The target is Universal stress protein F from Gammaproteobacteria.

Target sequence: MYNTILVPIDVTEDALTQMLVPHVNAMQKMNNATVHFLAVTAPISNYLRYGGTILPSDFPDDQKQIEIILNELNEKIKLFSVPADKVQATATIGSVKDEILAMAEDIKADVILLGSRRPSMSTYLLGSNAASVVRYAKTSVFVVR

Starting minibinder sequence: MTEEQREELIKALEALDELAEENEDNEEKSQLIFNLKLFARQALKEDSETYFKIYEEFAKFLN

Folding the sequences together gives this model.
């Protein structure tokens, strides 16, 4: 069934990550799948040019931002029961929906597992990135609620 | 960091979660909110005055 699973992770959204855990664990175990975890971050260099304040000497640049995000992603991966030799982890800078779609193509993913931001009790809506991925992905998309 | 600074960041993270929902369709603002959440979390995790100052500078762009 699914042999290569793409799991986008927002490292700043602990509740969304927790929602993914049982589904990723179950799906990975079915075929001993490879799970590729992806964290996407936004560039910060544009803001540095517009700030008028002296910044601390260890203020992150884009490369440091990627390191921070990857470290956070590796911590989140520990929540899952995916065997270490089946884990792939990547941090990128860019548009969340574009980076997810590009990675799915690059790794030839069979399925993308997405968390959905919880809507109000009267309405259940997908977040804009999740809706875009569902619309444009060439793979199956599993939206976890 | 002071305890007052820590409490400020904790409250900010809750407000930033709501702002992220309200601004899902604005990529530039969504990226800024993501970075603010990351800086606040790093400041709290490491007890870092440096990340607190970074958070404050970036928060000015929320207007």
């Amino acid at each position: 069934m699914y042999n290569t699973i793409l799991v986008p992770i927002d490292v700043t959204e602990d509740a969304l990550t927790q929602m993914l855990v049982p589904h990723v664990n179950a799906m990975q175990k079915m075929n001993n799948a490879t799970v590729h975890f992806l964290a996407v971050t936004a560039p910060i260099s544009n803001y540095l040019r517009y700030g008028g304040t002296i910044l601390p000497s260890d203020f992150p640049d884009d490369q440091k931002q990627i390191e921070i995000i990857l470290n956070e992603l590796n911590e989140k991966i520990k929540l899952f029961s995916v065997p270490a030799d089946k884990v792939q982890a990547t941090a990128t800078i860019g548009s969340v929906k574009d980076e997810i779609l590009a990675m799915a193509e690059d790794i030839k993913a069979d399925v993308i597992l997405l968390g959905s931001r919880r809507p109000s009790m009267s309405t259940y809506l997908l977040g804009s990135n999740a809706a875009s991925v569902v619309r444009y992905a060439k793979t199956s998309v599993f939206v976890v609620r | 960091m002071t305890e007052e600074q820590r409490e400020e960041l904790i409250k900010a993270l809750e407000a930033l979660d709501e702002l992220a929902e309200e601004n899902e369709d604005n990529e530039e603002k969504s990226q800024l909110i993501f970075n603010l959440k990351l800086f606040a979390r790093q400041a709290l995790k490491e007890d870092s005055e440096t990340y607190f100052k970074i958070y404050e500078e970036f928060a000015k762009f929320l207007n």

All structures and binding effects described here come from computation, not measurement.

The first candidate carries Phe61→Met in binder helix 3, where the phenylalanine lies against target Tyr47 and Tyr50. The substitution leaves an equally good predicted binder, and the starting sequence remains the working design. Methionine reaches both tyrosines, which suggests that a flexible nonpolar chain can stand in for the ring.

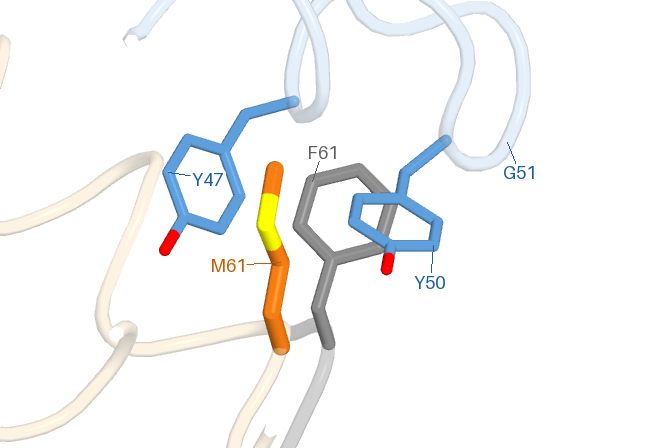
Phe61→Met beside target Tyr47 and Tyr50, with the old side chain gray, the new one orange and target residues blue. In every panel, a dashed line is a polar contact in that particular model; the text counts only contacts that most of the models share.

Phe34→Leu changes a helix 2 residue that rests on target Asp10, Thr12, Thr41 and Ile69. The predicted binding outlook is negative, so Phe34 stays. Of those partners, leucine keeps only Thr12. It is still hydrophobic, but probably lacks the reach and flat face needed to span this patch.

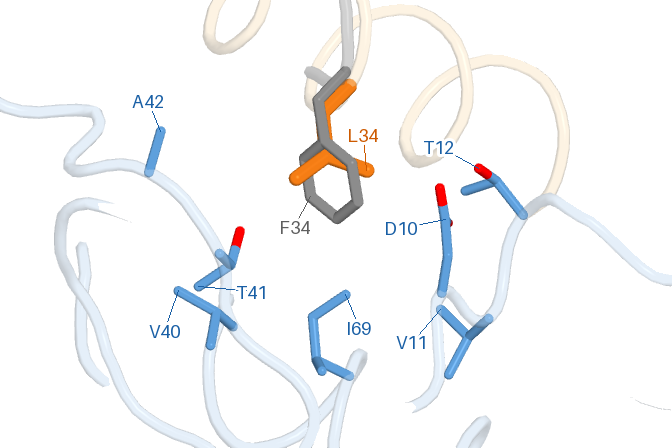
Phe34→Leu among target Asp10, Thr12, Thr41 and Ile69.

The next candidate combines Phe34→Leu with Glu27→Asp. Binder Glu27, also in helix 2, hydrogen-bonds to target Ser95 and forms a salt bridge with Lys97. This variant is expected to bind less avidly than the working design and is dropped. The shorter aspartate keeps the salt bridge but loses the hydrogen bond, while Leu34 meets only target Thr12 and Thr41. Since leucine is unfavorable alone, Asp27 need not share the blame.

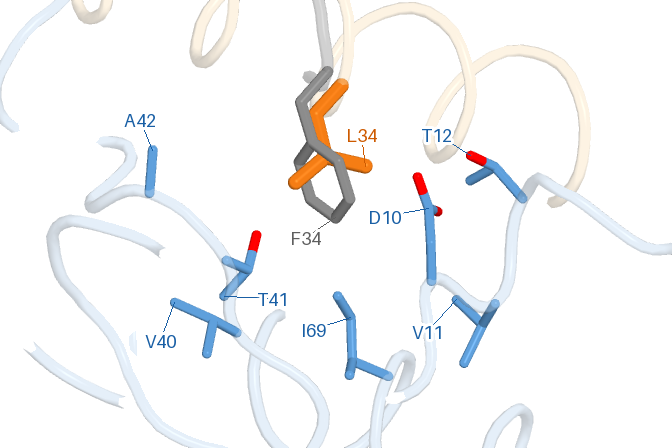
Phe34→Leu in the paired candidate, with target Asp10, Thr12, Thr41 and Ile69.

Phe39→Val replaces a helix 2 ring that only grazes target Ile44, Pro60 and Gln65. Its computed effect is to weaken binding, and it is not kept. Valine makes no lasting contact with the target. The ring's light contacts may matter more than they appear to, or the β-branched valine may suit the helix poorly.

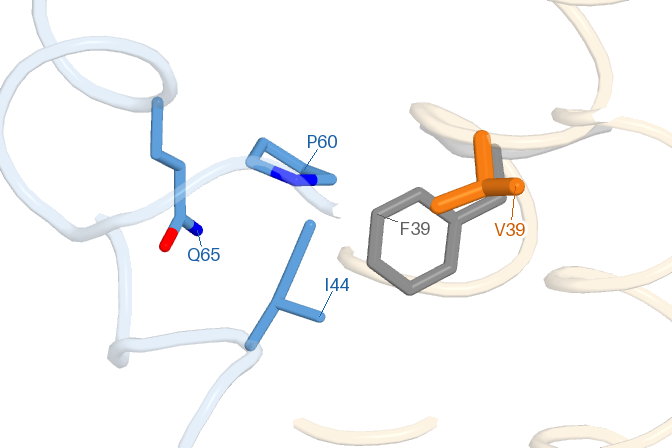
Phe39→Val near target Ile44, Pro60 and Gln65.

Glu24→Asp and Lys45→Arg come together. Glu24, in the binder loop after helix 1, pairs with target Arg117, touches Gly127 and hydrogen-bonds to Ser128; Lys45 in helix 2 pairs with target Glu72. The substitutions are predicted to leave complex formation about unchanged, and neither is adopted. Asp24 switches to target Arg118 while still holding Gly127 and Ser128, and Arg45 retains Glu72. Each charge keeps a partner, which plausibly explains the even result.

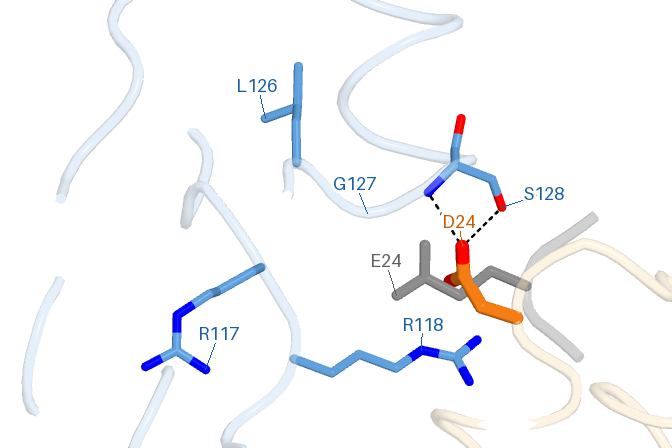
Glu24→Asp with target Arg117, Arg118, Gly127 and Ser128.

Glu28→Met and Phe34→Ser both fall in helix 2, where Glu28 brushes target Tyr47 and Phe34 covers the patch around target Thr12. They leave a weaker predicted binder and are set aside. Met28 finds no stable partner, and Ser34 has only faint contact with target Asp10 and Thr12. As with leucine, loss of the ring is the likely cause, although Met28 is not tested separately.

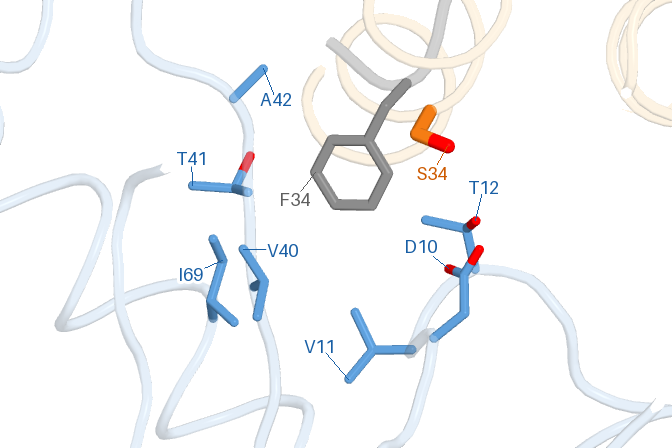
Phe34→Ser among target Asp10, Thr12, Thr41 and Ile69.

Another candidate joins Gln31→Met with Phe58→Tyr. Gln31 in helix 2 sits on target Ala42, and Phe58 in helix 3 nestles among target Ile44, Tyr47 and Phe59. The computed binding outlook is neutral, and the working design stands. Met31 extends to target Pro43 as well as Ala42, whereas Tyr58 loses Ile44. A gain and a loss may cancel, or both may be unimportant.

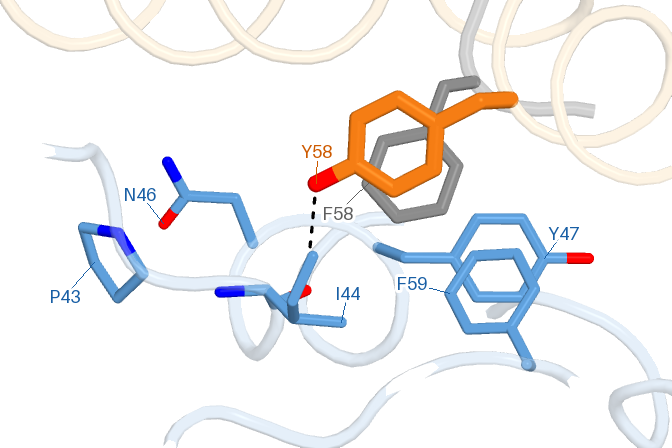
Phe58→Tyr beside target Ile44, Tyr47 and Phe59.

Gln31→Asn shortens the residue over target Ala42, while Glu57→Ala trims a helix 3 side chain that leans on target Thr53. The variant is expected to bind about as well as the working design and is not carried forward. Asn31 still meets Ala42, and Ala57 scarcely reaches Thr53. Neither position appears to need its longer side chain.

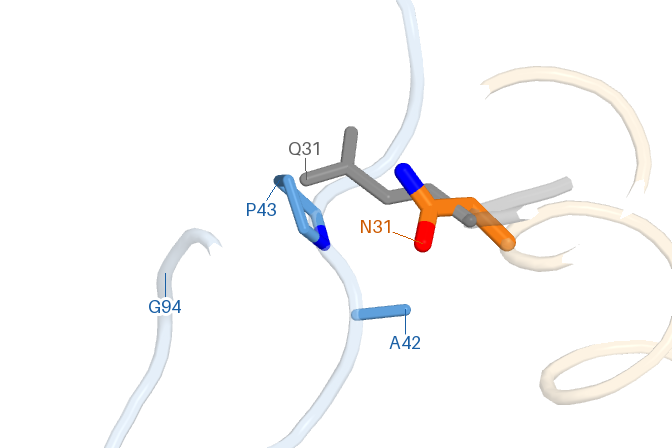
Gln31→Asn near target Ala42, Pro43 and Gly94.

Lys37→Tyr is paired with Phe61→Leu. Lys37 in helix 2 lies along target Thr12, hydrogen-bonds to it and forms a salt bridge with Glu13; binder Phe61 meets target Tyr47 and Tyr50. The pair is predicted to disfavor complex formation and is dropped. Tyr37 touches Thr12 but makes neither polar interaction, and Leu61 trades target Tyr50 for Gly51. Removing a positive charge beside an acidic loop is a plausible cost, but this candidate cannot separate the substitutions.

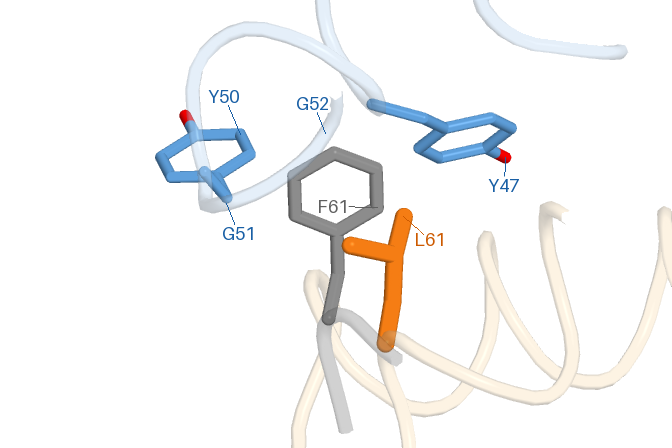
Phe61→Leu with target Tyr47, Tyr50 and Gly51.

Asn35→Phe replaces a helix 2 amide that hydrogen-bonds to target Gln65. It yields a stronger predicted binder, which becomes the working design. The ring settles against target Ala42, Ile44, Tyr47 and Gln65. Nearby, binder Phe34 gains target Val11 and binder Phe39 sits more firmly on Ile44, though binder Phe61 loses Tyr50. Burying this largely nonpolar surface probably outweighs the lost hydrogen bond.

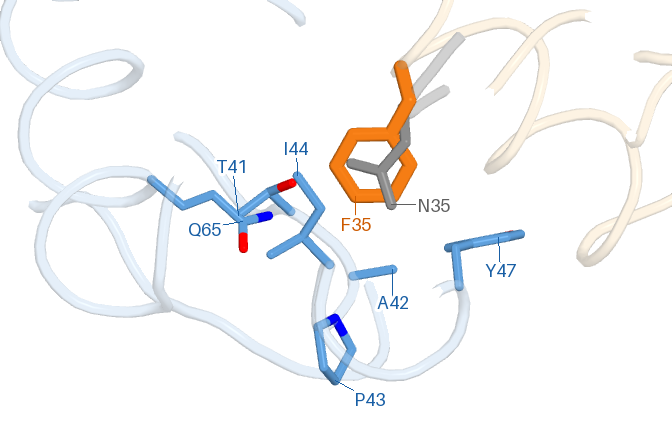
Asn35→Phe among target Ala42, Ile44, Tyr47 and Gln65.

On that background, Gln31→Asn is combined with Phe39→Tyr. Gln31 still contacts target Ala42, and Phe39 now rests on target Ile44 and Pro60. The predicted binding outlook is positive, and both substitutions enter the working design. Asn31 keeps Ala42, while Tyr39 lies against target Pro60, Gln65 and Ile68 and hydrogen-bonds to Gln65. A hydroxyl may suit the amide that binder Asn35 no longer engages. Asn31 also appears in an earlier neutral pair, but neither change is isolated, so the gain belongs to the combination.

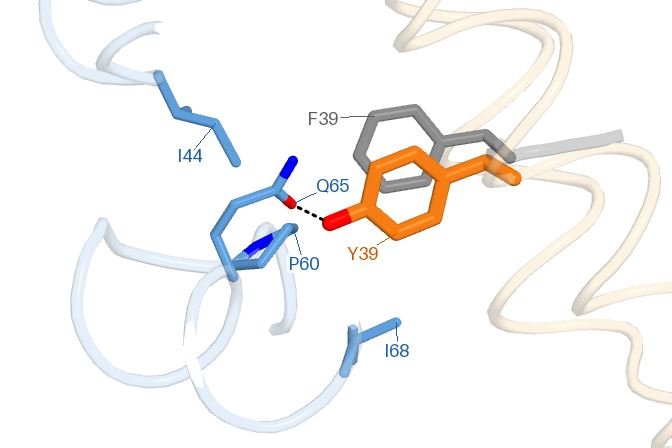
Phe39→Tyr with target Ile44, Pro60, Gln65 and Ile68.

Arg41→Lys alters a helix 2 residue that hydrogen-bonds to the backbone of target Val11, touches Thr12 and pairs with Asp14, close to the like-charged Lys76. Its modelled effect is to leave binding much as it is, so Arg41 stays. Lysine keeps Thr12 and Asp14, shedding both the hydrogen bond and the close approach to Lys76. Those changes may offset each other, with the salt bridge doing the main work.

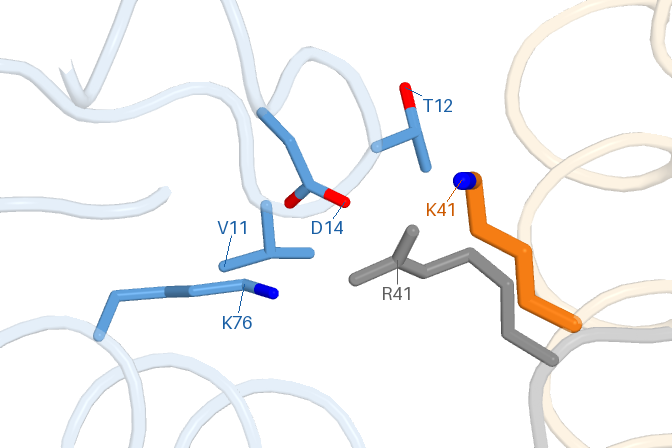
Arg41→Lys beside target Val11, Thr12, Asp14 and Lys76.

Lys37→Asn changes the binder lysine that hydrogen-bonds to the backbone of target Thr12 and pairs with Glu13. It is expected to disfavor complex formation and is not adopted. Asparagine merely touches Thr12, and binder Arg41 also loses its hydrogen bond to target Val11. Together with the Tyr37 candidate, this suggests that the position needs a long, positively charged side chain.

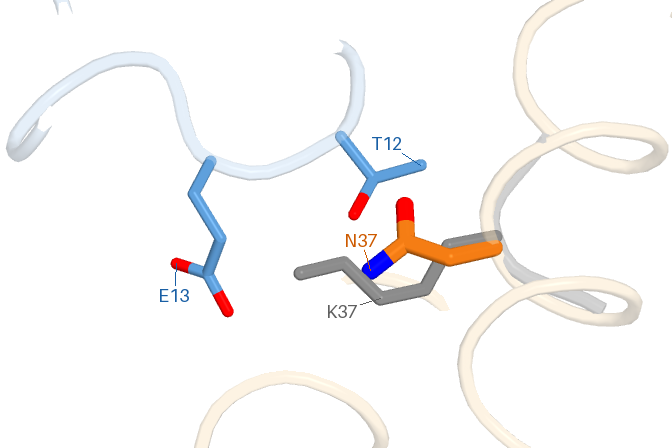
Lys37→Asn next to target Thr12 and Glu13.

Thr50→Ile sits in binder helix 3, where threonine contacts target Asp58. It leaves a binder of about equal predicted strength, and Thr50 is retained. Isoleucine only skims Asp58, so this contact probably contributes little.

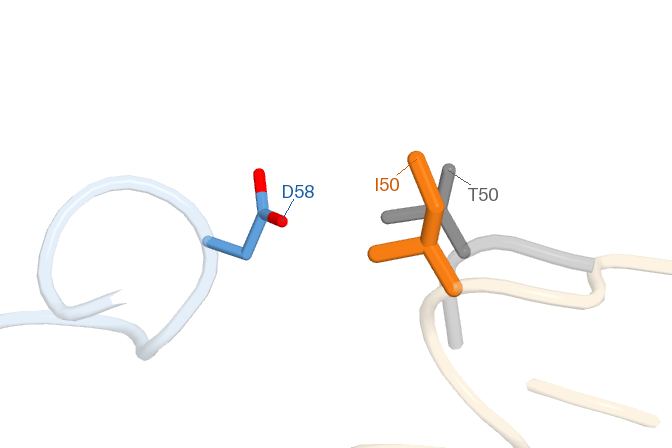
Thr50→Ile near target Asp58.

Asp25→Gln is tried with Phe58→Tyr. Asp25, in the binder loop, hydrogen-bonds to the backbone of target Ser128, and Phe58 sits among target Ile44, Tyr47 and Phe59. The computed binding outlook is negative, and neither is kept. Gln25 shifts to target Leu125 and the backbone of Leu126, while Tyr58 keeps the ring's partners. Because Tyr58 is tolerated in an earlier pair, loss of the aspartate is a reasonable suspect, though the hydroxyl could carry a cost in this background.

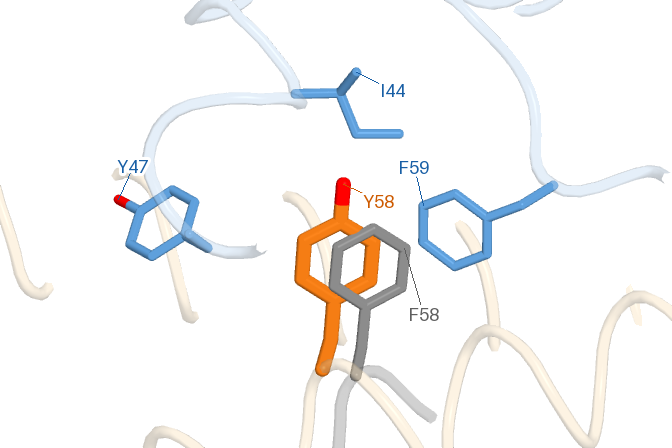
Phe58→Tyr among target Ile44, Tyr47 and Phe59.

Ala20→Tyr comes with Leu38→Thr. Ala20 in helix 1 is only just within reach of target Glu13 and Arg117, and Leu38 in helix 2 presses against target Thr12, Ile68 and Ile69. The variant is predicted to bind more avidly than the working design and replaces it. Tyr20 lies against target Asp10 and Glu13 and hydrogen-bonds to Asp10, whereas Thr38 keeps only light contact with leucine's partners. Binder Phe34 also regains target Thr41. The new tyrosine contacts may outweigh the lost packing, or threonine may give its neighbors room; the two effects are not separated.

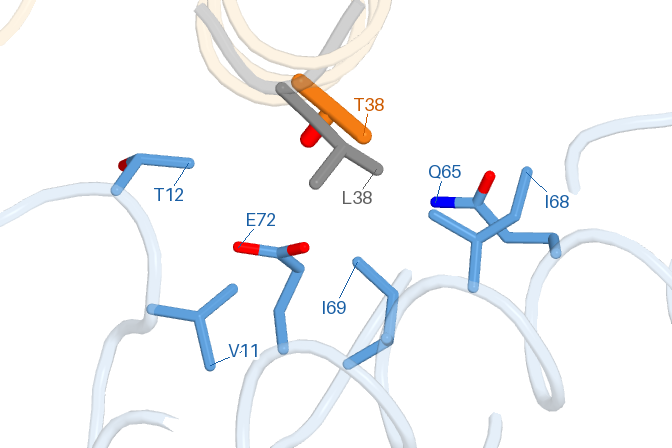
Leu38→Thr with target Thr12, Ile68 and Ile69.

Phe61→Leu is now tried alone, with the ring contacting only target Tyr47. It is predicted to leave complex formation essentially unaffected, and Phe61 stays. Leucine keeps Tyr47, although binder Phe58 loses its own contact with that residue. As with methionine, a nonpolar side chain seems sufficient, which points to Tyr37 as the likelier liability in the earlier pair.

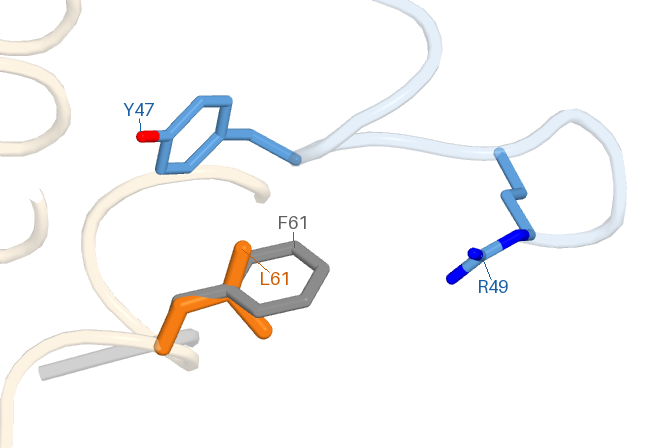
Phe61→Leu beside target Tyr47 and Arg49.

The best design overall carries Ala20→Tyr, Gln31→Asn, Asn35→Phe, Leu38→Thr and Phe39→Tyr. It is predicted to bind far better than the starting design, and its interface is modelled with confidence.

Final sequence: MTEEQREELIKALEALDELYEENEDNEEKSNLIFFLKTYARQALKEDSETYFKIYEEFAKFLN

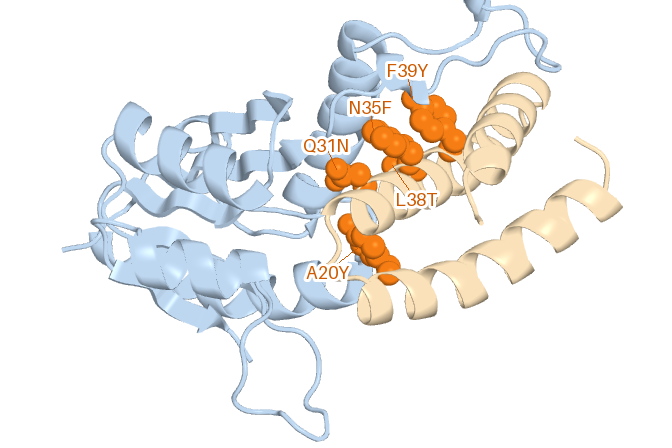
The final complex, with the target pale blue, the binder pale orange and side chains that differ from the start as orange spheres.

The predictions favor a binder with an aromatic center on helix 2. Phe34 spans target Asp10, Val11, Thr12, Thr41 and Ile69, and Phe35, the only gain traced to a single substitution, covers target Ala42, Ile44 and Tyr47. Binder Phe58 extends that nonpolar contact to target Phe59. Tyrosines at binder positions 20 and 39 combine packing with hydrogen bonds to target Asp10 and Gln65, respectively, though each is supported only as part of a pair.

Around this center, the predictions favor complementary charge: binder Lys37 facing target Glu13, lysine or arginine at binder positions 41 and 45 facing target Asp14 and Glu72, and an acidic binder loop at 24 and 25 beside target Arg117 and Ser128. Binder positions 31, 50 and 57 appear tolerant, and 61 accepts the nonpolar side chains tried. The changes to avoid are smaller, nonaromatic residues at 34 or 39, an uncharged residue at 37 and, less certainly, loss of the aspartate at 25.